The target is translation initiation factor IF-5A from Encephalitozoon.

Target sequence: MEKLRFEETPTSPKDIRSGNYIKIEVNGQMKSAQVLETSSVKNGKHGAAKTTISSKILSTGSNHKGIYTANDSIIVCRPEKVQLKLIDISGTSITFTDSSGSFDSVDVAGRMSSEDVNKIVQTVEGSNSESFDLSLRVLPDFYKLESVRPSSGAGGTAAGG

Starting minibinder sequence: DDDGRMFFYDGRWFNAAELRAYQAEEIRRRRFRRLSAKLREQLQNPGGNPRFIPWAERKIAEI

Modelled complex:
Amino acid sequence: MEKLRFEETPTSPKDIRSGNYIKIEVNGQMKSAQVLETSSVKNGKHGAAKTTISSKILSTGSNHKGIYTANDSIIVCRPEKVQLKLIDISGTSITFTDSSGSFDSVDVAGRMSSEDVNKIVQTVEGSNSESFDLSLRVLPDFYKLESVRPSSGAGGTAAGG
Amino acid sequence: DDDGRMFFYDGRWFNAAELRAYQAEEIRRRRFRRLSAKLREQLQNPGGNPRFIPWAERKIAEI
């Protein structure tokens, strides 16, 4: 059953494009990053091609620059926008049904920003709705909140209490 | 203990500790109602997700 997913594809450095999501190694840990720009140069007629990839690390917002050759392989991640029916949030654990109707719980601690978790909590705690439409973008080790809102016409927003 | 400040909320006056307790109870009641309504729906519609019923019963009991 699919809950939260993405695809990973080993890719030649020269085929990486701006906007791609890639895995890079930083201090011995694999990090998800979004490519900002690339450039390729060849030093002389017989020089090996070099590809420079500038990216933004999603967990920190820090810039990263990597220099690669044709022998290197870079994992490209193809994130998927996932729609869930959120039933409950307790701490950092979310419980939901997916588009196929499958039920599950996922702990997003360390995998979703505290700001996004707080948006989910505030939306759920402030509403009388029975469920919530939750839209996520799934990346390696990261879940980005796209939107959360009450899913039924009954109840609507929380009382202005 | 509070610093003597009073807060007007939901048609009445509270000190800080009373307001925190009142709002926490509101949140608990909404969660209970939400989970109970969903559990009732799944029990009346037997095509539902079988893992949901024991999960919901456990969570409601924890409230």

All structures and binding outcomes here are computational predictions, and none comes from an assay.

## Positions 31, 33 and 52

The first mutant has aspartate in place of Arg31, glutamate in place of Arg33 and valine in place of Phe52. These changes sharply decrease predicted affinity relative to the starting binder, which remains the template (the best design so far). No reliable pose emerges. In the template, Arg31 forms a salt bridge with target Asp88, Arg33 hydrogen-bonds to target Asn128, and Phe52 rests against target Ile87 and Phe103. Charge reversal beside Asp88 is one plausible cause.

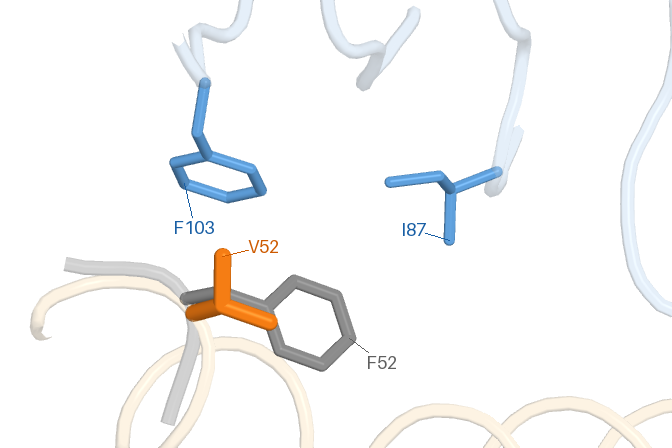
Valine in place of Phe52, overlaid on the template's pose near target Ile87 and Phe103, with the old side chain gray, the new one orange and target residues blue. These views use one predicted model apiece and draw its polar contacts as dashes; only those that persist from model to model count as bonds in the text.

## Position 38

With histidine in place of Lys38, predicted binding is stronger. Lys38, in the first helix, has no stable target contact, whereas histidine lies against target Ile87 and hydrogen-bonds to the Glu130 backbone. A ring that can both pack and hydrogen-bond apparently outweighs the loss of binder Phe52 and Trp55 packing on Ile87, and of binder Asn49 on Phe103. This mutant becomes the template.

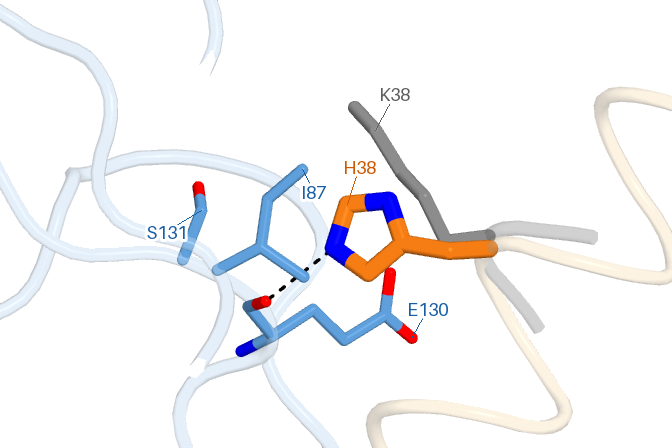
Histidine in place of Lys38, with target Ile87, Glu130 and Ser131.

## Positions 27, 29 and 55

A mutant with arginine in place of Ile27, glutamine in place of Arg29 and asparagine in place of Trp55 is predicted to engage the target far less strongly than the template. Its placement is uncertain. Ile27 normally contacts target Glu125, Arg29 has no steady partner, and Trp55 covers target Asp88, Thr95 and Phe103. Asparagine is probably too small to replace that broad ring.

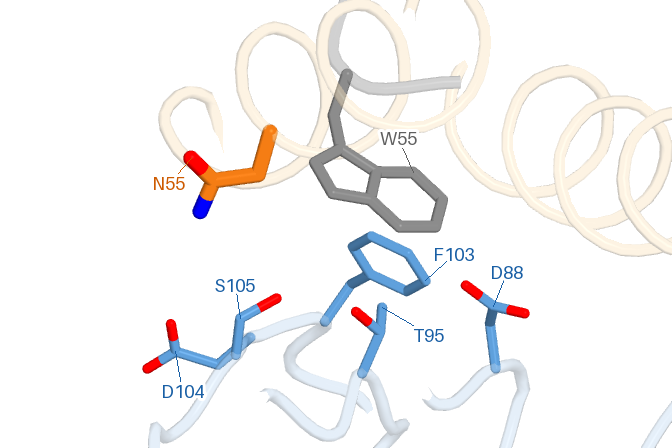
Asparagine in place of Trp55, with target Asp88, Thr95 and Phe103.

## Positions 51 and 55

Phenylalanine in place of Arg51 and methionine in place of Trp55, both in the second helix, greatly decrease predicted affinity. Position 51 loses its packing and backbone hydrogen bond with target Phe103. Met55 keeps Phe103 but trades target Asp88 and Thr95 for Asp104 and Ser105. The pose shifts, and binder Arg34 and His38 lose their backbone bonds to target Ile87 and Glu130, although Arg34 finds others.

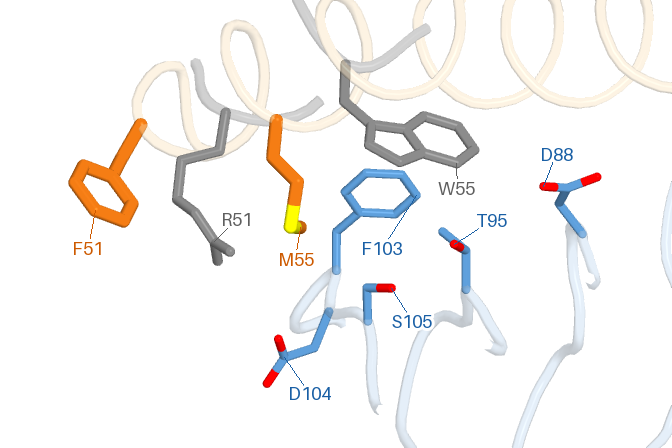
Methionine in place of Trp55 and phenylalanine in place of Arg51, with target Asp88, Thr95 and Phe103.

## Positions 51 and 52

With methionine in place of both Arg51 and Phe52, predicted binding is about the same. Met51 only grazes target Phe103, but Met52 preserves hydrophobic packing there. Binder Asn49 gains contacts with target Gly101 and Phe103, and Arg34 bonds to the target Ser129 backbone, perhaps compensating. The template is retained.

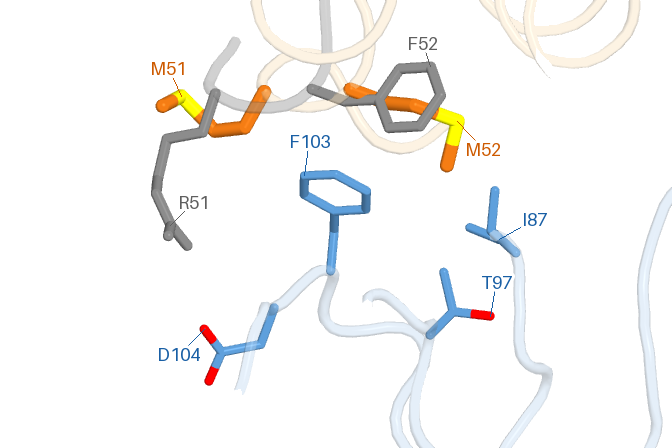
Methionine in place of Phe52 and Arg51, with target Ile87, Thr97 and Phe103.

## Positions 26 and 27

With aspartate in place of Glu26 and leucine in place of Ile27, the modelled binder engages the target much less strongly. Position 26 remains without a steady contact, and Leu27 still meets target Glu125. Binder Arg30 swaps its bond to target Asn128 for the Ser127 backbone, and Trp55 leaves target Asp88. These small rearrangements do not readily explain so large a loss.

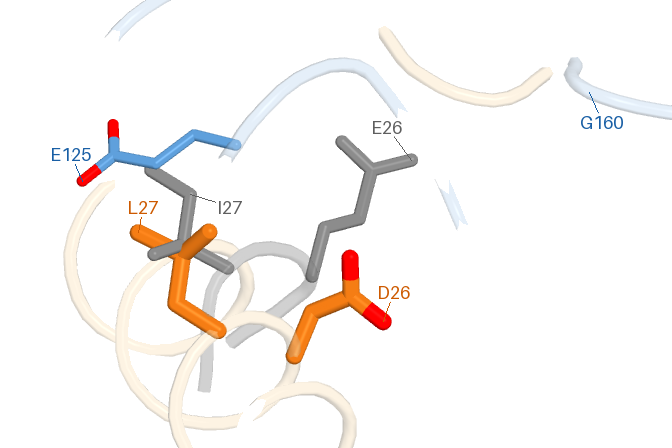
Leucine in place of Ile27 and aspartate in place of Glu26, with target Glu125.

## Positions 26, 27 and 30

Histidine in place of Glu26, valine in place of Ile27 and glutamate in place of Arg30 markedly decrease predicted affinity. The complex has no dependable pose. Arg30 donates hydrogen bonds to target Asn128 and the Glu125 backbone; glutamate cannot do so, and may be repelled by this acidic region.

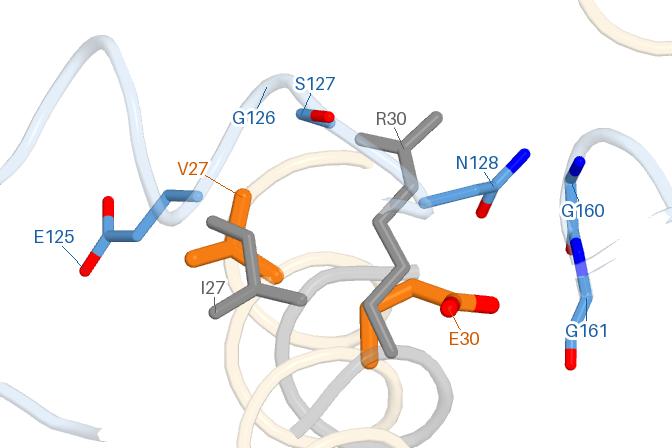
Glutamate in place of Arg30 and valine in place of Ile27, overlaid on the template's pose near target Glu125 and Asn128.

## Positions 30 and 37

With glutamate in place of Arg30 and aspartate in place of Ala37, predicted binding is far weaker. The pose is again unresolved. Because Ala37 sits against target Glu130, both mutations bring negative charge toward target glutamates, a likely source of repulsion.

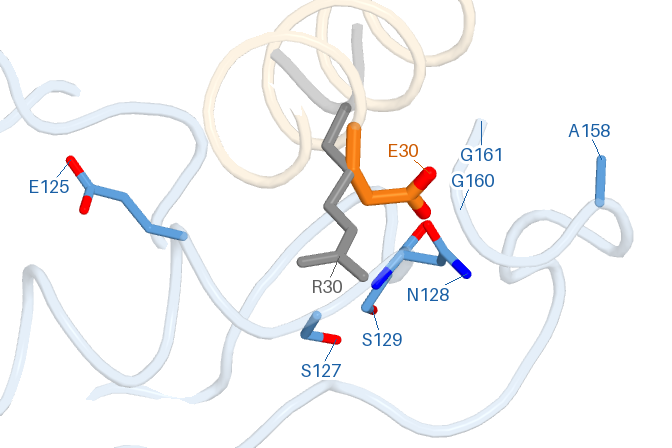
Glutamate in place of Arg30, overlaid on the template's pose near target Glu125, Ser127 and Asn128.

## Positions 30, 52 and 55

A mutant with leucine in place of both Arg30 and Phe52, and tyrosine in place of Trp55, is expected to engage the target far less strongly. It finds no convincing pose. Leucine cannot form the hydrogen bonds of Arg30, and both rings against target Phe103 give way to smaller side chains. These effects cannot be separated.

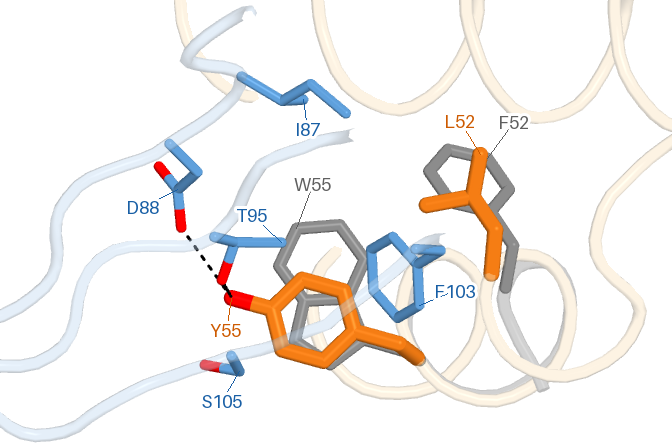
Tyrosine in place of Trp55 and leucine in place of Phe52, with target Ile87, Asp88, Thr95 and Phe103.

## Positions 29, 30 and 33

Alanine in place of Arg29 and isoleucine in place of both Arg30 and Arg33 steeply decrease predicted affinity. No pose is trustworthy. Of these arginines, only Arg30 makes firm contacts in the template, so its replacement is suspect, as is the loss of positive charge near an acidic surface.

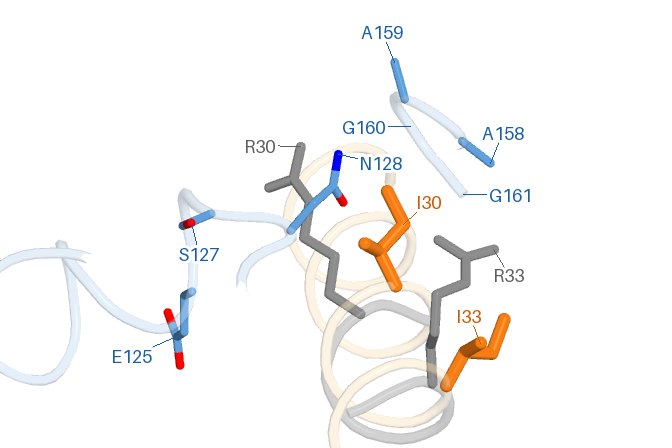
Isoleucine in place of Arg30 and Arg33, overlaid on the template's pose near target Glu125, Ser127 and Asn128.

## Isoleucine at position 34

With isoleucine in place of Arg34, predicted binding is much weaker. The binder cannot be placed reliably. Arg34 reaches from the first helix to hydrogen-bond with the target Ile87 backbone while lying against Glu130 and Phe132. Isoleucine lacks both the length and the donor group.

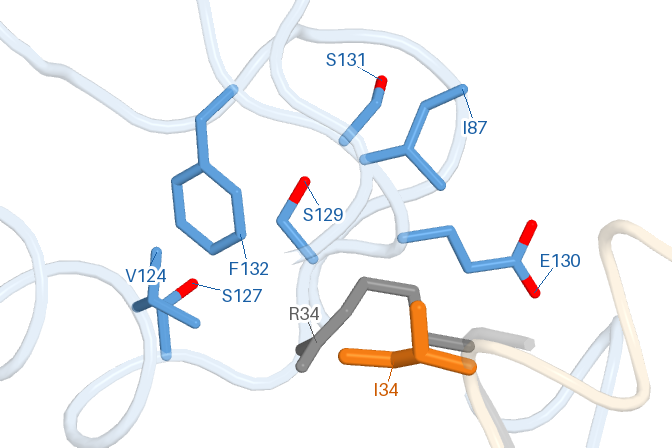
Isoleucine in place of Arg34, with target Ile87, Glu130 and Phe132.

## Lysine at position 34

The mutant with lysine in place of Arg34 is predicted to engage the target far less strongly. Its pose is also uncertain. Positive charge alone therefore seems insufficient; arginine's flat guanidinium group probably suits bonding and packing together.

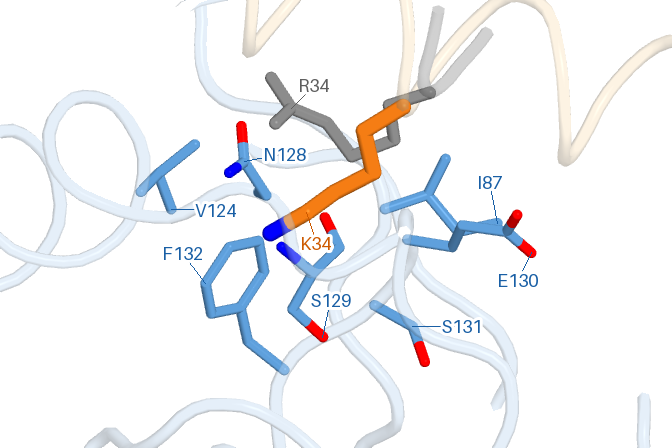
Lysine in place of Arg34, overlaid on the template's pose near target Ile87, Glu130 and Phe132.

## Positions 27, 30 and 49

Alanine in place of Ile27, phenylalanine in place of Arg30 and aspartate in place of Asn49 increase predicted affinity. Ala27 retains contact with target Glu125. Phe30 gives up arginine's hydrogen bonds but lies along target Gly126, Ser127 and Asn128, where a flat ring may fit well. In the binder's loop, Asp49 packs against target Phe103, which Asn49 only brushed. No single mutation can be credited, and all three enter the template.

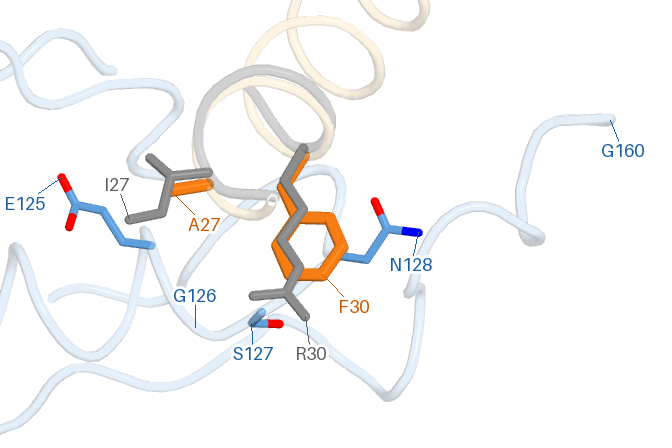
Phenylalanine in place of Arg30 and alanine in place of Ile27, with target Glu125, Gly126, Ser127 and Asn128.

## Histidine at position 34

With histidine in place of Arg34, predicted binding is far weaker. No credible pose results. Histidine is flat and can donate a hydrogen bond, but is probably too short to reach the target Ile87 backbone.

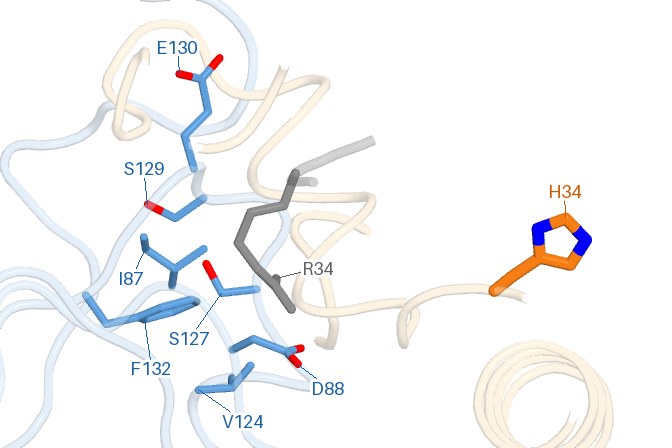
Histidine in place of Arg34, overlaid on the template's pose near target Ile87, Glu130 and Phe132.

## Positions 30 and 40

With alanine in place of Phe30 and glutamate in place of Arg40, the modelled binder engages the target much less strongly. Ala30 loses the ring's contact with target Gly126 through Asn128, and binder Arg34 detaches from the Ile87 backbone and Phe132. Position 40 has no steady contact either way, which points toward the missing ring, although the charge reversal may contribute.

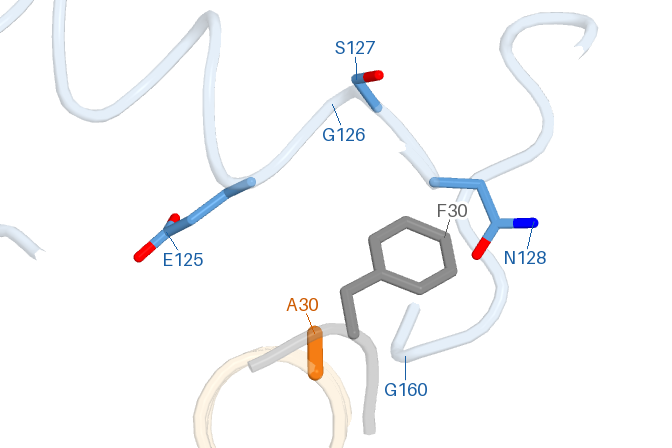
Alanine in place of Phe30, with target Gly126, Ser127 and Asn128.

## Positions 33 and 56

Alanine in place of Arg33 and leucine in place of Ala56 increase predicted affinity. Position 33 loses its hydrogen bond and most of its contact with target Asn128, and position 56 has no steady partner before or after. Binder Arg34 gains packing on target Ser129, and Phe52 on target Thr97, so the benefit may be indirect. Both mutations enter the template.

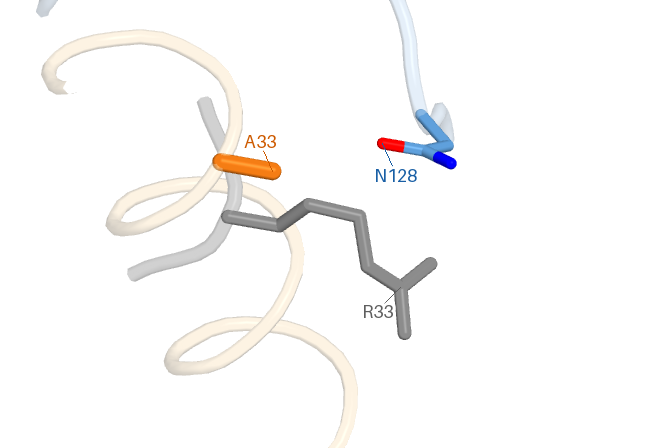
Alanine in place of Arg33, with target Asn128.

## Positions 27 and 49

With phenylalanine in place of Ala27 and asparagine in place of Asp49, predicted binding is much weaker. Phe27 still contacts target Glu125, and Asn49 keeps its packing on target Phe103 while adding a backbone hydrogen bond. The contacts do not explain the decline.

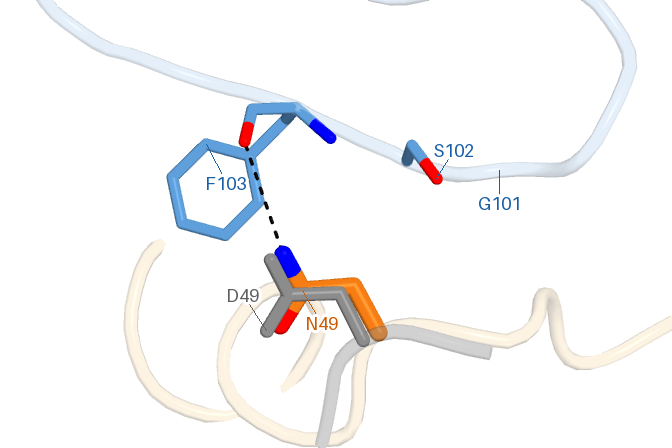
Asparagine in place of Asp49, with target Gly101, Ser102 and Phe103.

## Positions 27, 30 and 37

A mutant with glutamate in place of both Ala27 and Ala37, and tyrosine in place of Phe30, is predicted to engage the target far less strongly. Glu27 meets target Glu125, and Glu37 brings its charge close to target Glu130, suggesting repulsion. Tyr30 keeps target Ser127 and Asn128 but loses Gly126. Binder Arg34 loses packing on target Ile87 and Ser129, while His38 and Arg51 gain contacts.

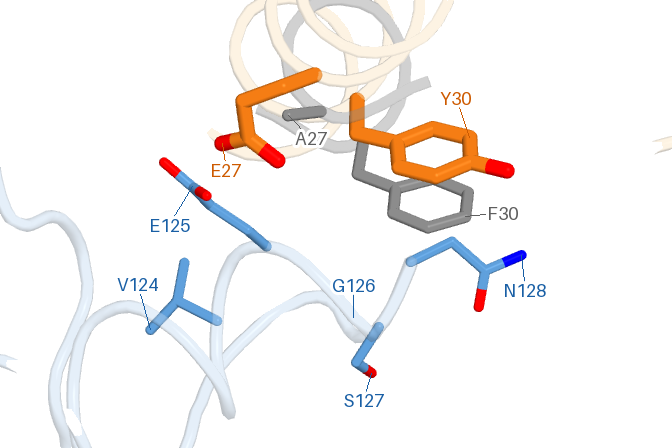
Tyrosine in place of Phe30 and glutamate in place of Ala27, with target Glu125, Gly126, Ser127 and Asn128.

## Final design

The best design carries Ala27, Phe30, Ala33, His38, Asp49 and Leu56. It is predicted to bind far more strongly than the starting binder, with a confidently modelled interface.

Final sequence: DDDGRMFFYDGRWFNAAELRAYQAEEARRFRFARLSAHLREQLQNPGGDPRFIPWLERKIAEI

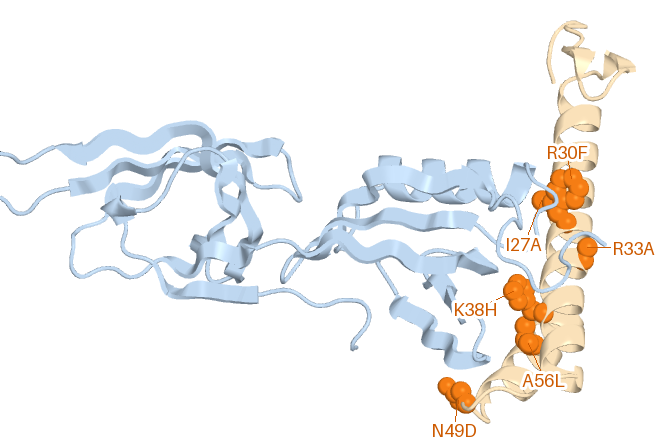
The final complex, with the target pale blue, the binder pale orange and side chains that differ from the start as orange spheres.

## What the target favors

On the binder's first helix, the predictions most clearly favor arginine at 34, bonded to the target Ile87 backbone, and histidine at 38, between target Ile87 and Glu130. Both rest on single mutations. Evidence from combined mutations supports phenylalanine at 30 along target Gly126 to Asn128, arginine at 31 opposite Asp88, and alanine at 27 and 37.

Around target Phe103, the predictions favor tryptophan at binder position 55 and a sizeable hydrophobic residue at 52, with Asp49 and Arg51 alongside. Methionine is tolerated at 51 and 52 together, and Arg33 appears dispensable.

The changes to avoid, on these predictions, are replacing Arg34 (even with lysine), shrinking Trp55 or Phe30, and placing acidic side chains opposite target Asp88, Glu125 or Glu130.